User: Which surface does this minibinder cover on its target, a HotDog ACOT-type domain-containing protein from Verrucomicrobiota?
Target sequence: MQPAALVRKIMNNAISVRHEKTLLIRPEFLNHGGTVFGGYMMQWADDMAYNAASLAFPSAGFVTKLFGQFDFKAPVRGGDIVKIYSEVESRGTTSCKIQVWAINARTQAEVFRTFAVMVNVRDGKKVRLDEPLWNREGGFP
Starting binder: SIKETYRQIERLADRVINEAKTKEEAARLLRQMIAKFKQLIRELEDAVRYGKFKSPEQKEYVEKLIEFYKKAVRELQEEVRRLQ

Expert: Its three helices cover the target's N-terminal helix, including P3, V7, I10 and M11, the stretch around V17, and a C-terminal loop bearing W134 and F140. All structures and binding effects here come from computation, not measurement.

User: The first round is K64->Q in binder helix 3, where lysine rests against target V17. Would that be a step backward?

Expert: No, the prediction is more like standing still, so the start remains the running best. Glutamine also meets target V17, suggesting the charge matters little.

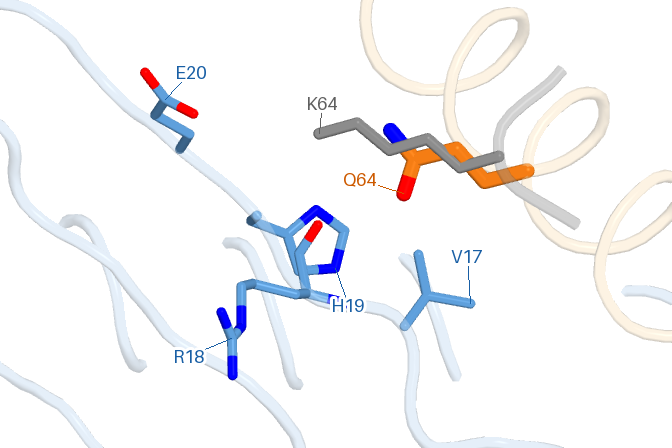
K64->Q near target V17 and H19, with the old side chain gray, the new one orange and target residues blue. The close-ups each come from a single predicted structure, whose polar contacts are dashed; some don't hold up in repeat predictions, and the text doesn't count them.

User: Binder L40, in helix 2, touches target W134. Is the L40->Y variant a stronger binder?

Expert: No, it is predicted to bind about as well. Tyrosine keeps that contact and binder I2 reaches target F140, to no evident benefit.

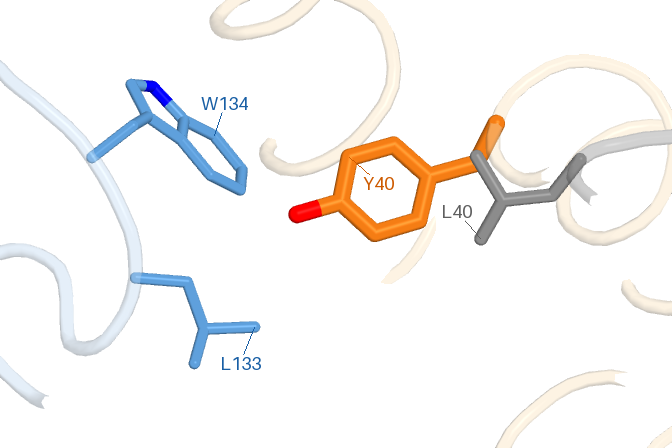
L40->Y beside target L133 and W134.

User: Binder E10 grazes target M11, A26 meets target P3, and Y61 lies on target V17, H19, L55 and L133. What is the expected outcome of E10->R/A26->I/Y61->F?

Expert: Likely comparable to the running best. Arginine settles on target M11 but nears the like charge of target R91, isoleucine keeps target P3, and phenylalanine loses only target L133. Gains and losses may cancel.

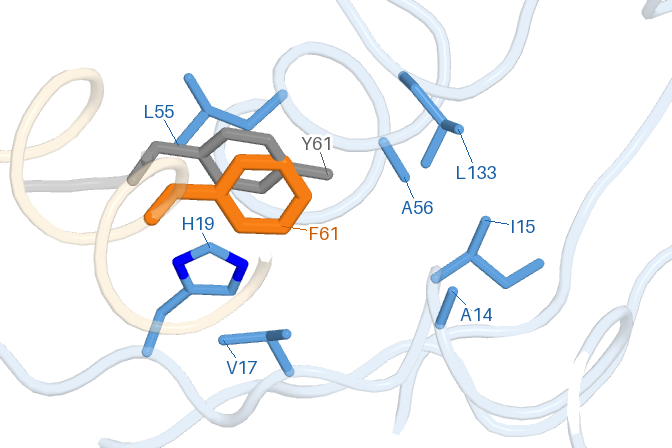
Y61->F among target V17, H19, L55 and L133.

User: Binder loop residue F53 leans on target F140. How does F53->Y affect binding?

Expert: It leaves predicted binding as is. The ring still meets target F140, so the hydroxyl seems tolerated.

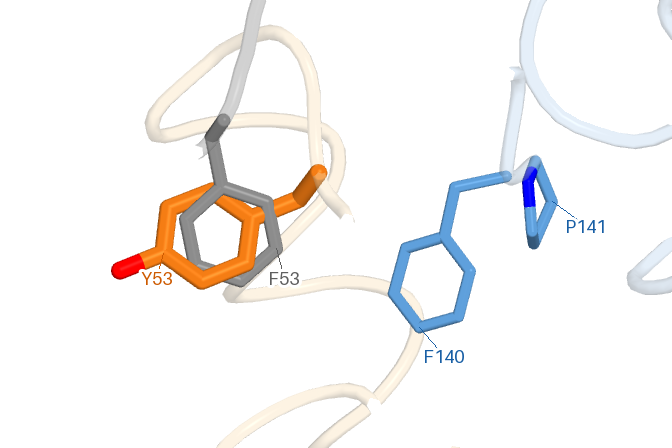
F53->Y beside target F140 and P141.

User: Binder L83, at the end of helix 3, touches target P3. Is binding worse or better with L83->V?

Expert: Neither, as modelled. Valine still reaches target P3, so a shorter nonpolar side chain apparently suffices.

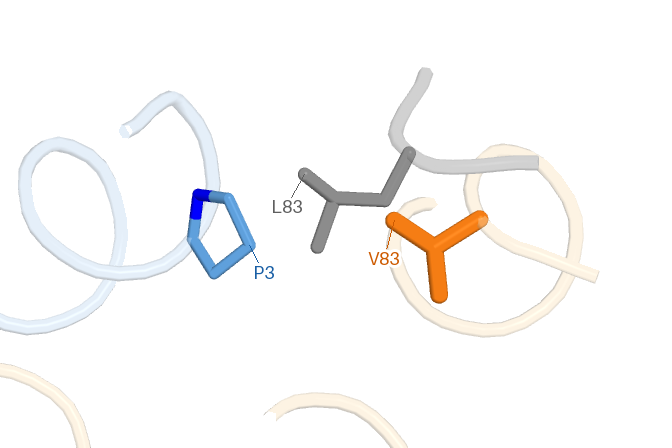
L83->V beside target P3.

User: Binder I9 contacts target M11, L40 target W134, and E79 target P3 and L6. Is I9->D/L40->N/E79->N better, worse or the same?

Expert: Predicted to be worse, and no reliable bound arrangement emerges. Putting polar groups against nonpolar partners may be costly, but no single change can be blamed.

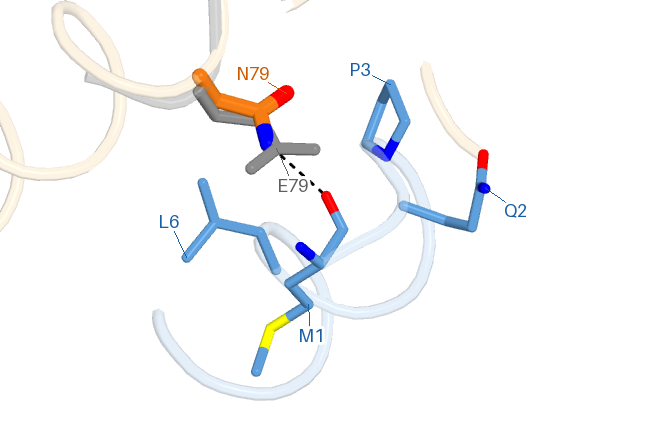
E79->N near target P3 and L6.

User: Would I2->V/L40->I/E79->I set the binder back? Its I2 and L40 touch target W134, and E79 touches target P3 and L6.

Expert: Yes, predicted binding worsens. The binder's placement is again uncertain, so contacts cannot explain why. All three replacements are beta-branched, which may suit helices poorly.

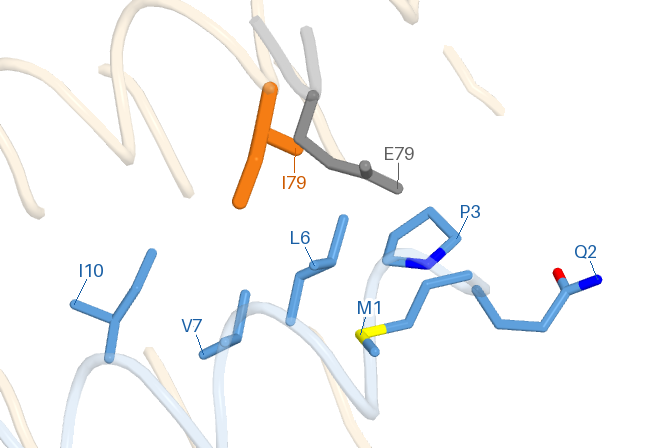
E79->I near target P3, L6 and V7.

User: Does L40->V alone, at that contact with target W134, make a stronger binder?

Expert: No, it is expected to bind about as well. Valine has no consistent target contact, so this one looks dispensable.

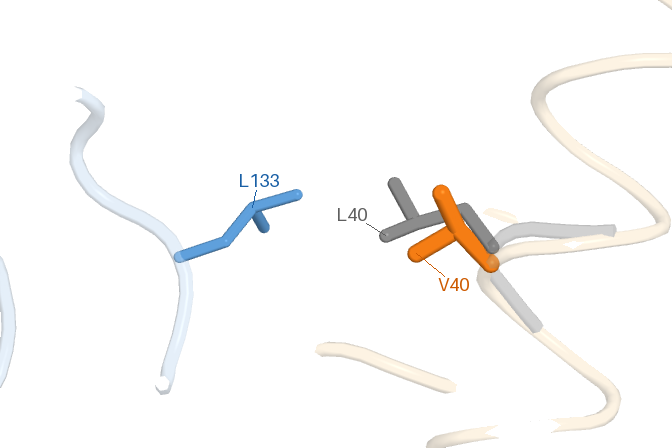
L40->V near target L133, with the old binder laid onto the new pose.

User: Binder Q58, in helix 3, only brushes target G139. What is expected of Q58->Y?

Expert: Likely improved, and it becomes the running best. Tyrosine nestles against target L55, P58, F140 and P141 and hydrogen-bonds to the backbone of target L133. Binder K54 also gains a backbone hydrogen bond with target P141. The ring probably fills a nonpolar hollow that glutamine left empty.

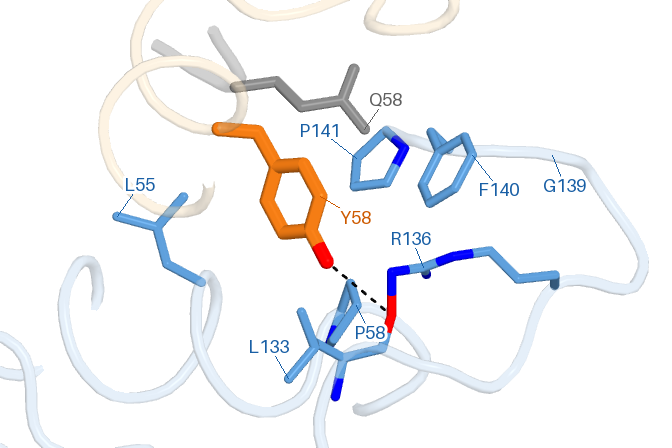
Q58->Y among target L55, P58, L133, F140 and P141.

User: How does Y58->H, replacing that ring and its hydrogen bond, affect binding?

Expert: It erodes predicted binding, so tyrosine stays. Histidine keeps only target L55, and is probably too short and polar to span the hollow.

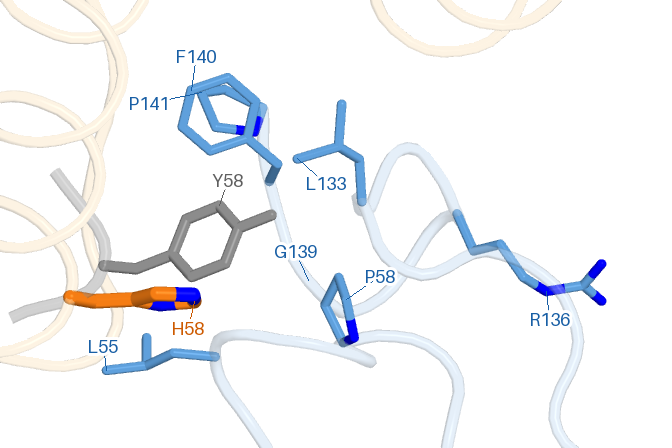
Y58->H among target L55, P58, L133, F140 and P141.

User: Binder F37 and A72 both touch target I10, and E79 lies on target P3 and L6. Is binding worse or better with F37->W/A72->F/E79->M?

Expert: Better, by prediction, and all three are carried forward. Tryptophan keeps target I10, phenylalanine covers target I10 and A14, and methionine adds target M1 to P3 and L6. Larger nonpolar side chains plausibly suit this greasy helix, though their shares cannot be separated.

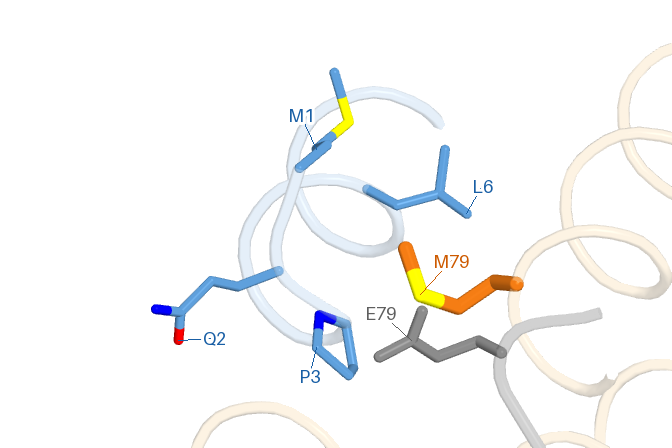
E79->M beside target M1, P3 and L6.

User: Binder Y58 spans target L55, P58, F140 and P141. Is Y58->L better, worse or the same?

Expert: Far worse in the prediction. Leucine scarcely reaches target L55, and binder K54 and S55 lose their backbone hydrogen bonds with target P141. Being nonpolar is apparently not enough without tyrosine's reach.

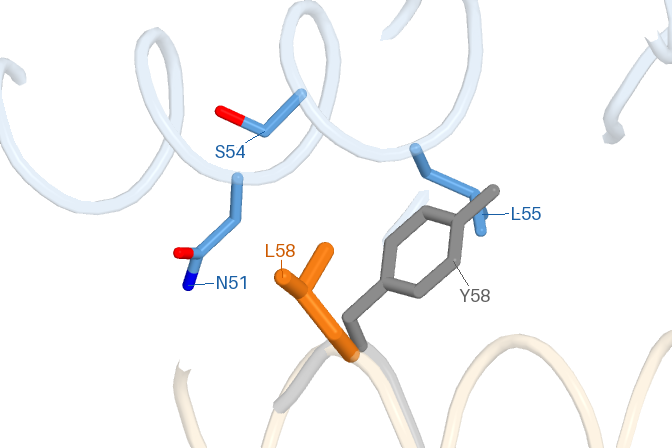
Y58->L near target S54 and L55, with the old binder laid onto the new pose.

User: Binder F53 touches target F140, Y61 target V17, H19, L55 and L133, and F72 target I10 and A14. Would F53->L/Y61->V/F72->Y be a step backward?

Expert: Yes, predicted binding worsens sharply. Leucine has no lasting contact, valine retains just target L55, and tyrosine keeps both partners. The backbone bonds to target P141 also go. Losing two rings is a plausible cause, though neither is tested alone.

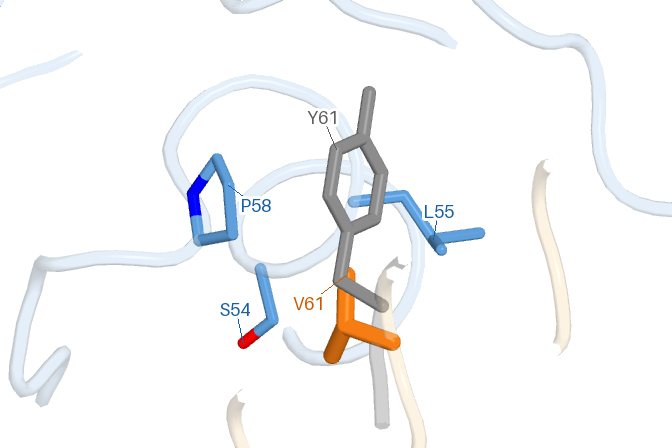
Y61->V near target L55 and P58, with the old binder laid onto the new pose.

User: Binder F68, in helix 3, now rests on target S16 and V17. Is the F68->N variant a stronger binder?

Expert: Yes, it is predicted to be stronger and becomes the running best. Asparagine hydrogen-bonds to the backbone of target S16, and binder Y61 regains a bond to the backbone of target I15. Exposed loop backbone probably suits a small amide better than a bulky ring.

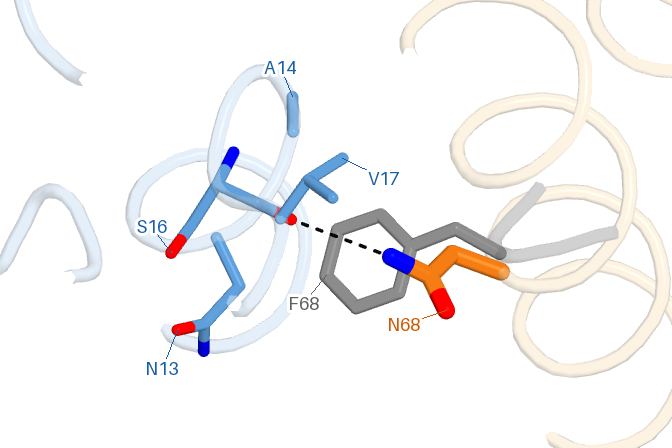
F68->N beside target N13, A14, S16 and V17.

User: Binder I9 meets target M11, A47 skims target F140, and L65 sits against target I15, V17 and L133. What is the expected outcome of I9->M/A47->V/L65->N?

Expert: Likely severely impaired. Methionine and valine hold no stable contact, and asparagine only grazes target A14, I15 and V17. Stripping leucine from a nonpolar patch may contribute, but the changes are not isolated.

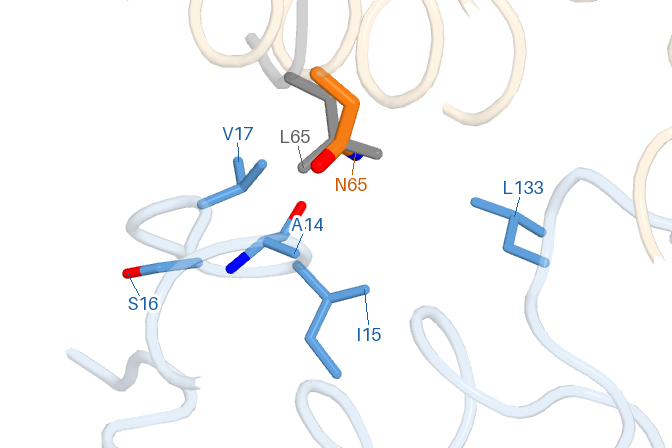
L65->N near target A14, I15, V17 and L133.

User: Binder W37, in helix 2, presses on target I10. How does W37->G affect binding?

Expert: It greatly erodes predicted binding. Glycine loses the contact, and binder Y6 slips off target A14 and L133. Removing the ring probably leaves a cavity, and glycine may loosen the helix too.

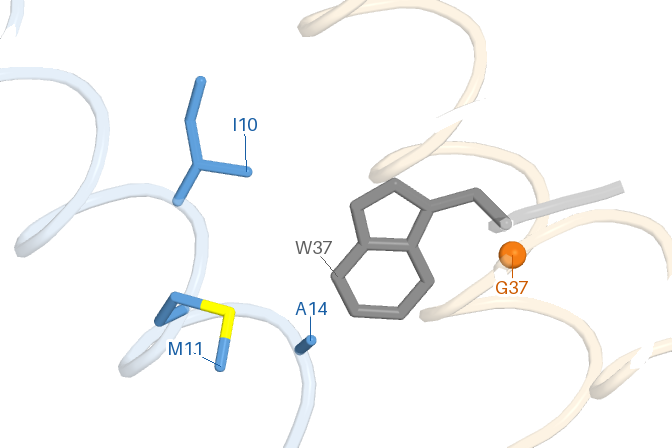
W37->G near target I10, M11 and A14.

User: Binder K3 touches target W134, F72 target I10, N13 and A14, and L76 target I10. Is binding worse or better with K3->L/F72->V/L76->W?

Expert: Much worse, as computed. Leucine merely brushes target N135 and E137, valine no longer holds the target, and tryptophan keeps target I10. The lost ring at binder position 72 is one suspect, crowding by tryptophan another.

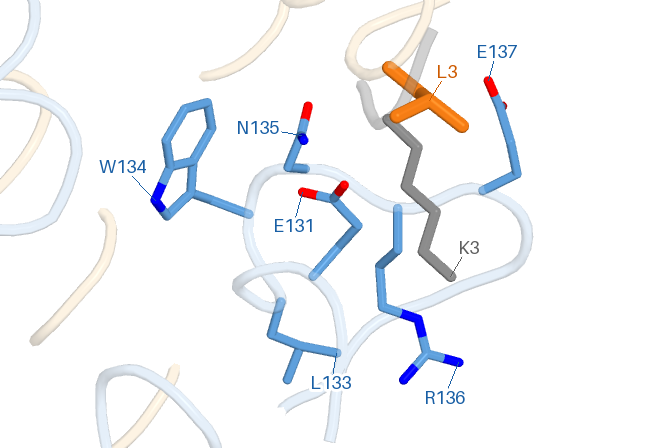
K3->L near target W134, N135 and E137.

User: Is K3->V alone, replacing that helix 1 lysine against target W134, better, worse or the same?

Expert: Predicted to be the same. Valine keeps target W134, while binder R7 loses its salt bridge to target E131, suggesting that neither the lysine's charge nor the bridge is crucial.

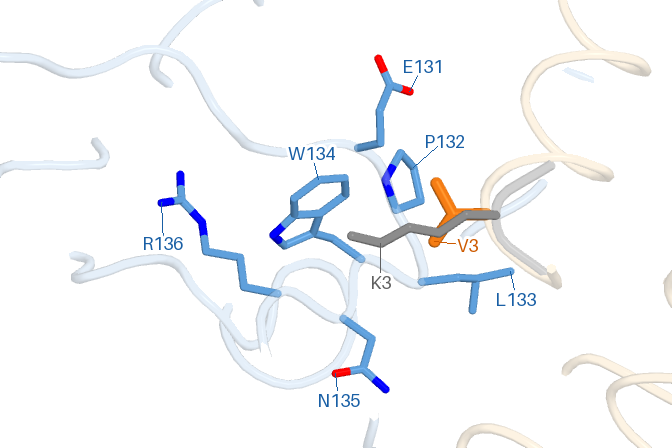
K3->V near target E131 and W134.

User: Binder R7 lies against target E131 and forms that salt bridge. Would R7->K be a step backward?

Expert: No, predicted binding holds level, so arginine stays. Lysine preserves the bridge, and either positive side chain seems to serve.

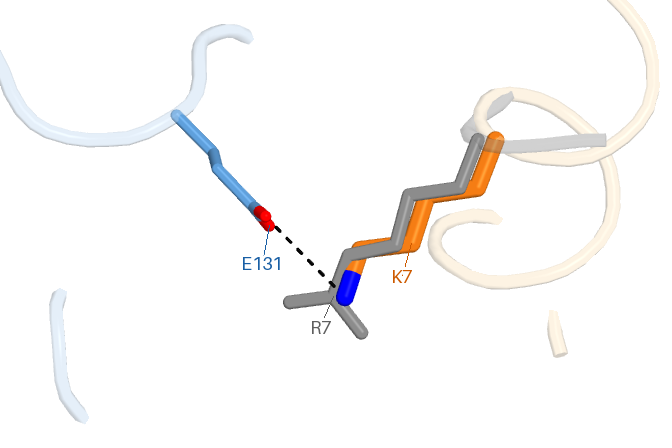
R7->K beside target E131.

User: Which design is best overall?

Expert: The one carrying F37->W/Q58->Y/F68->N/A72->F/E79->M. It is predicted to bind far better than the start, with a confidently modelled interface.
Final binder: SIKETYRQIERLADRVINEAKTKEEAARLLRQMIAKWKQLIRELEDAVRYGKFKSPEYKEYVEKLIENYKKFVRELQEMVRRLQ

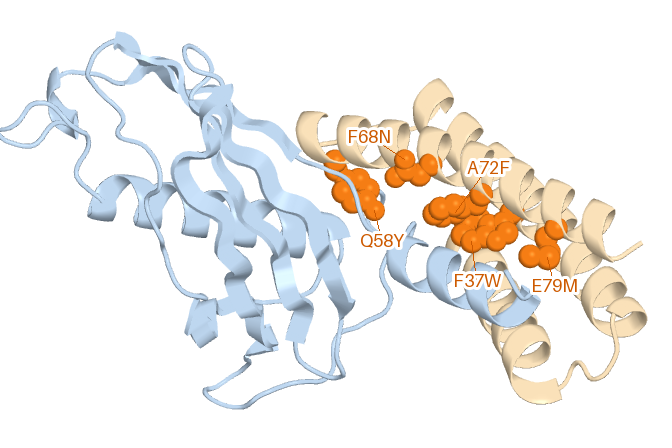
The whole final complex, with the target pale blue, the binder pale orange and side chains that differ from the start as orange spheres.

User: What does this target want from a binder?

Expert: The predictions favor tyrosine at binder position 58, reaching target L55, P58, F140 and P141, and a small hydrogen-bonding amide at binder 68, facing the backbone of target S16. Along the target's first helix they favor nonpolar bulk: binder W37 and F72 over target I10, and M79 by target P3 and L6, a trio that helped as a group. Rings at binder 53 and 61 and leucine at 65 look worth keeping, though that evidence comes from combined changes. Binder positions 3, 7, 40, 64 and 83 tolerate some substitution without predicted gain. The predictions argue against histidine or leucine at binder 58, glycine at 37, and combinations that put small or polar side chains against the target's nonpolar patches.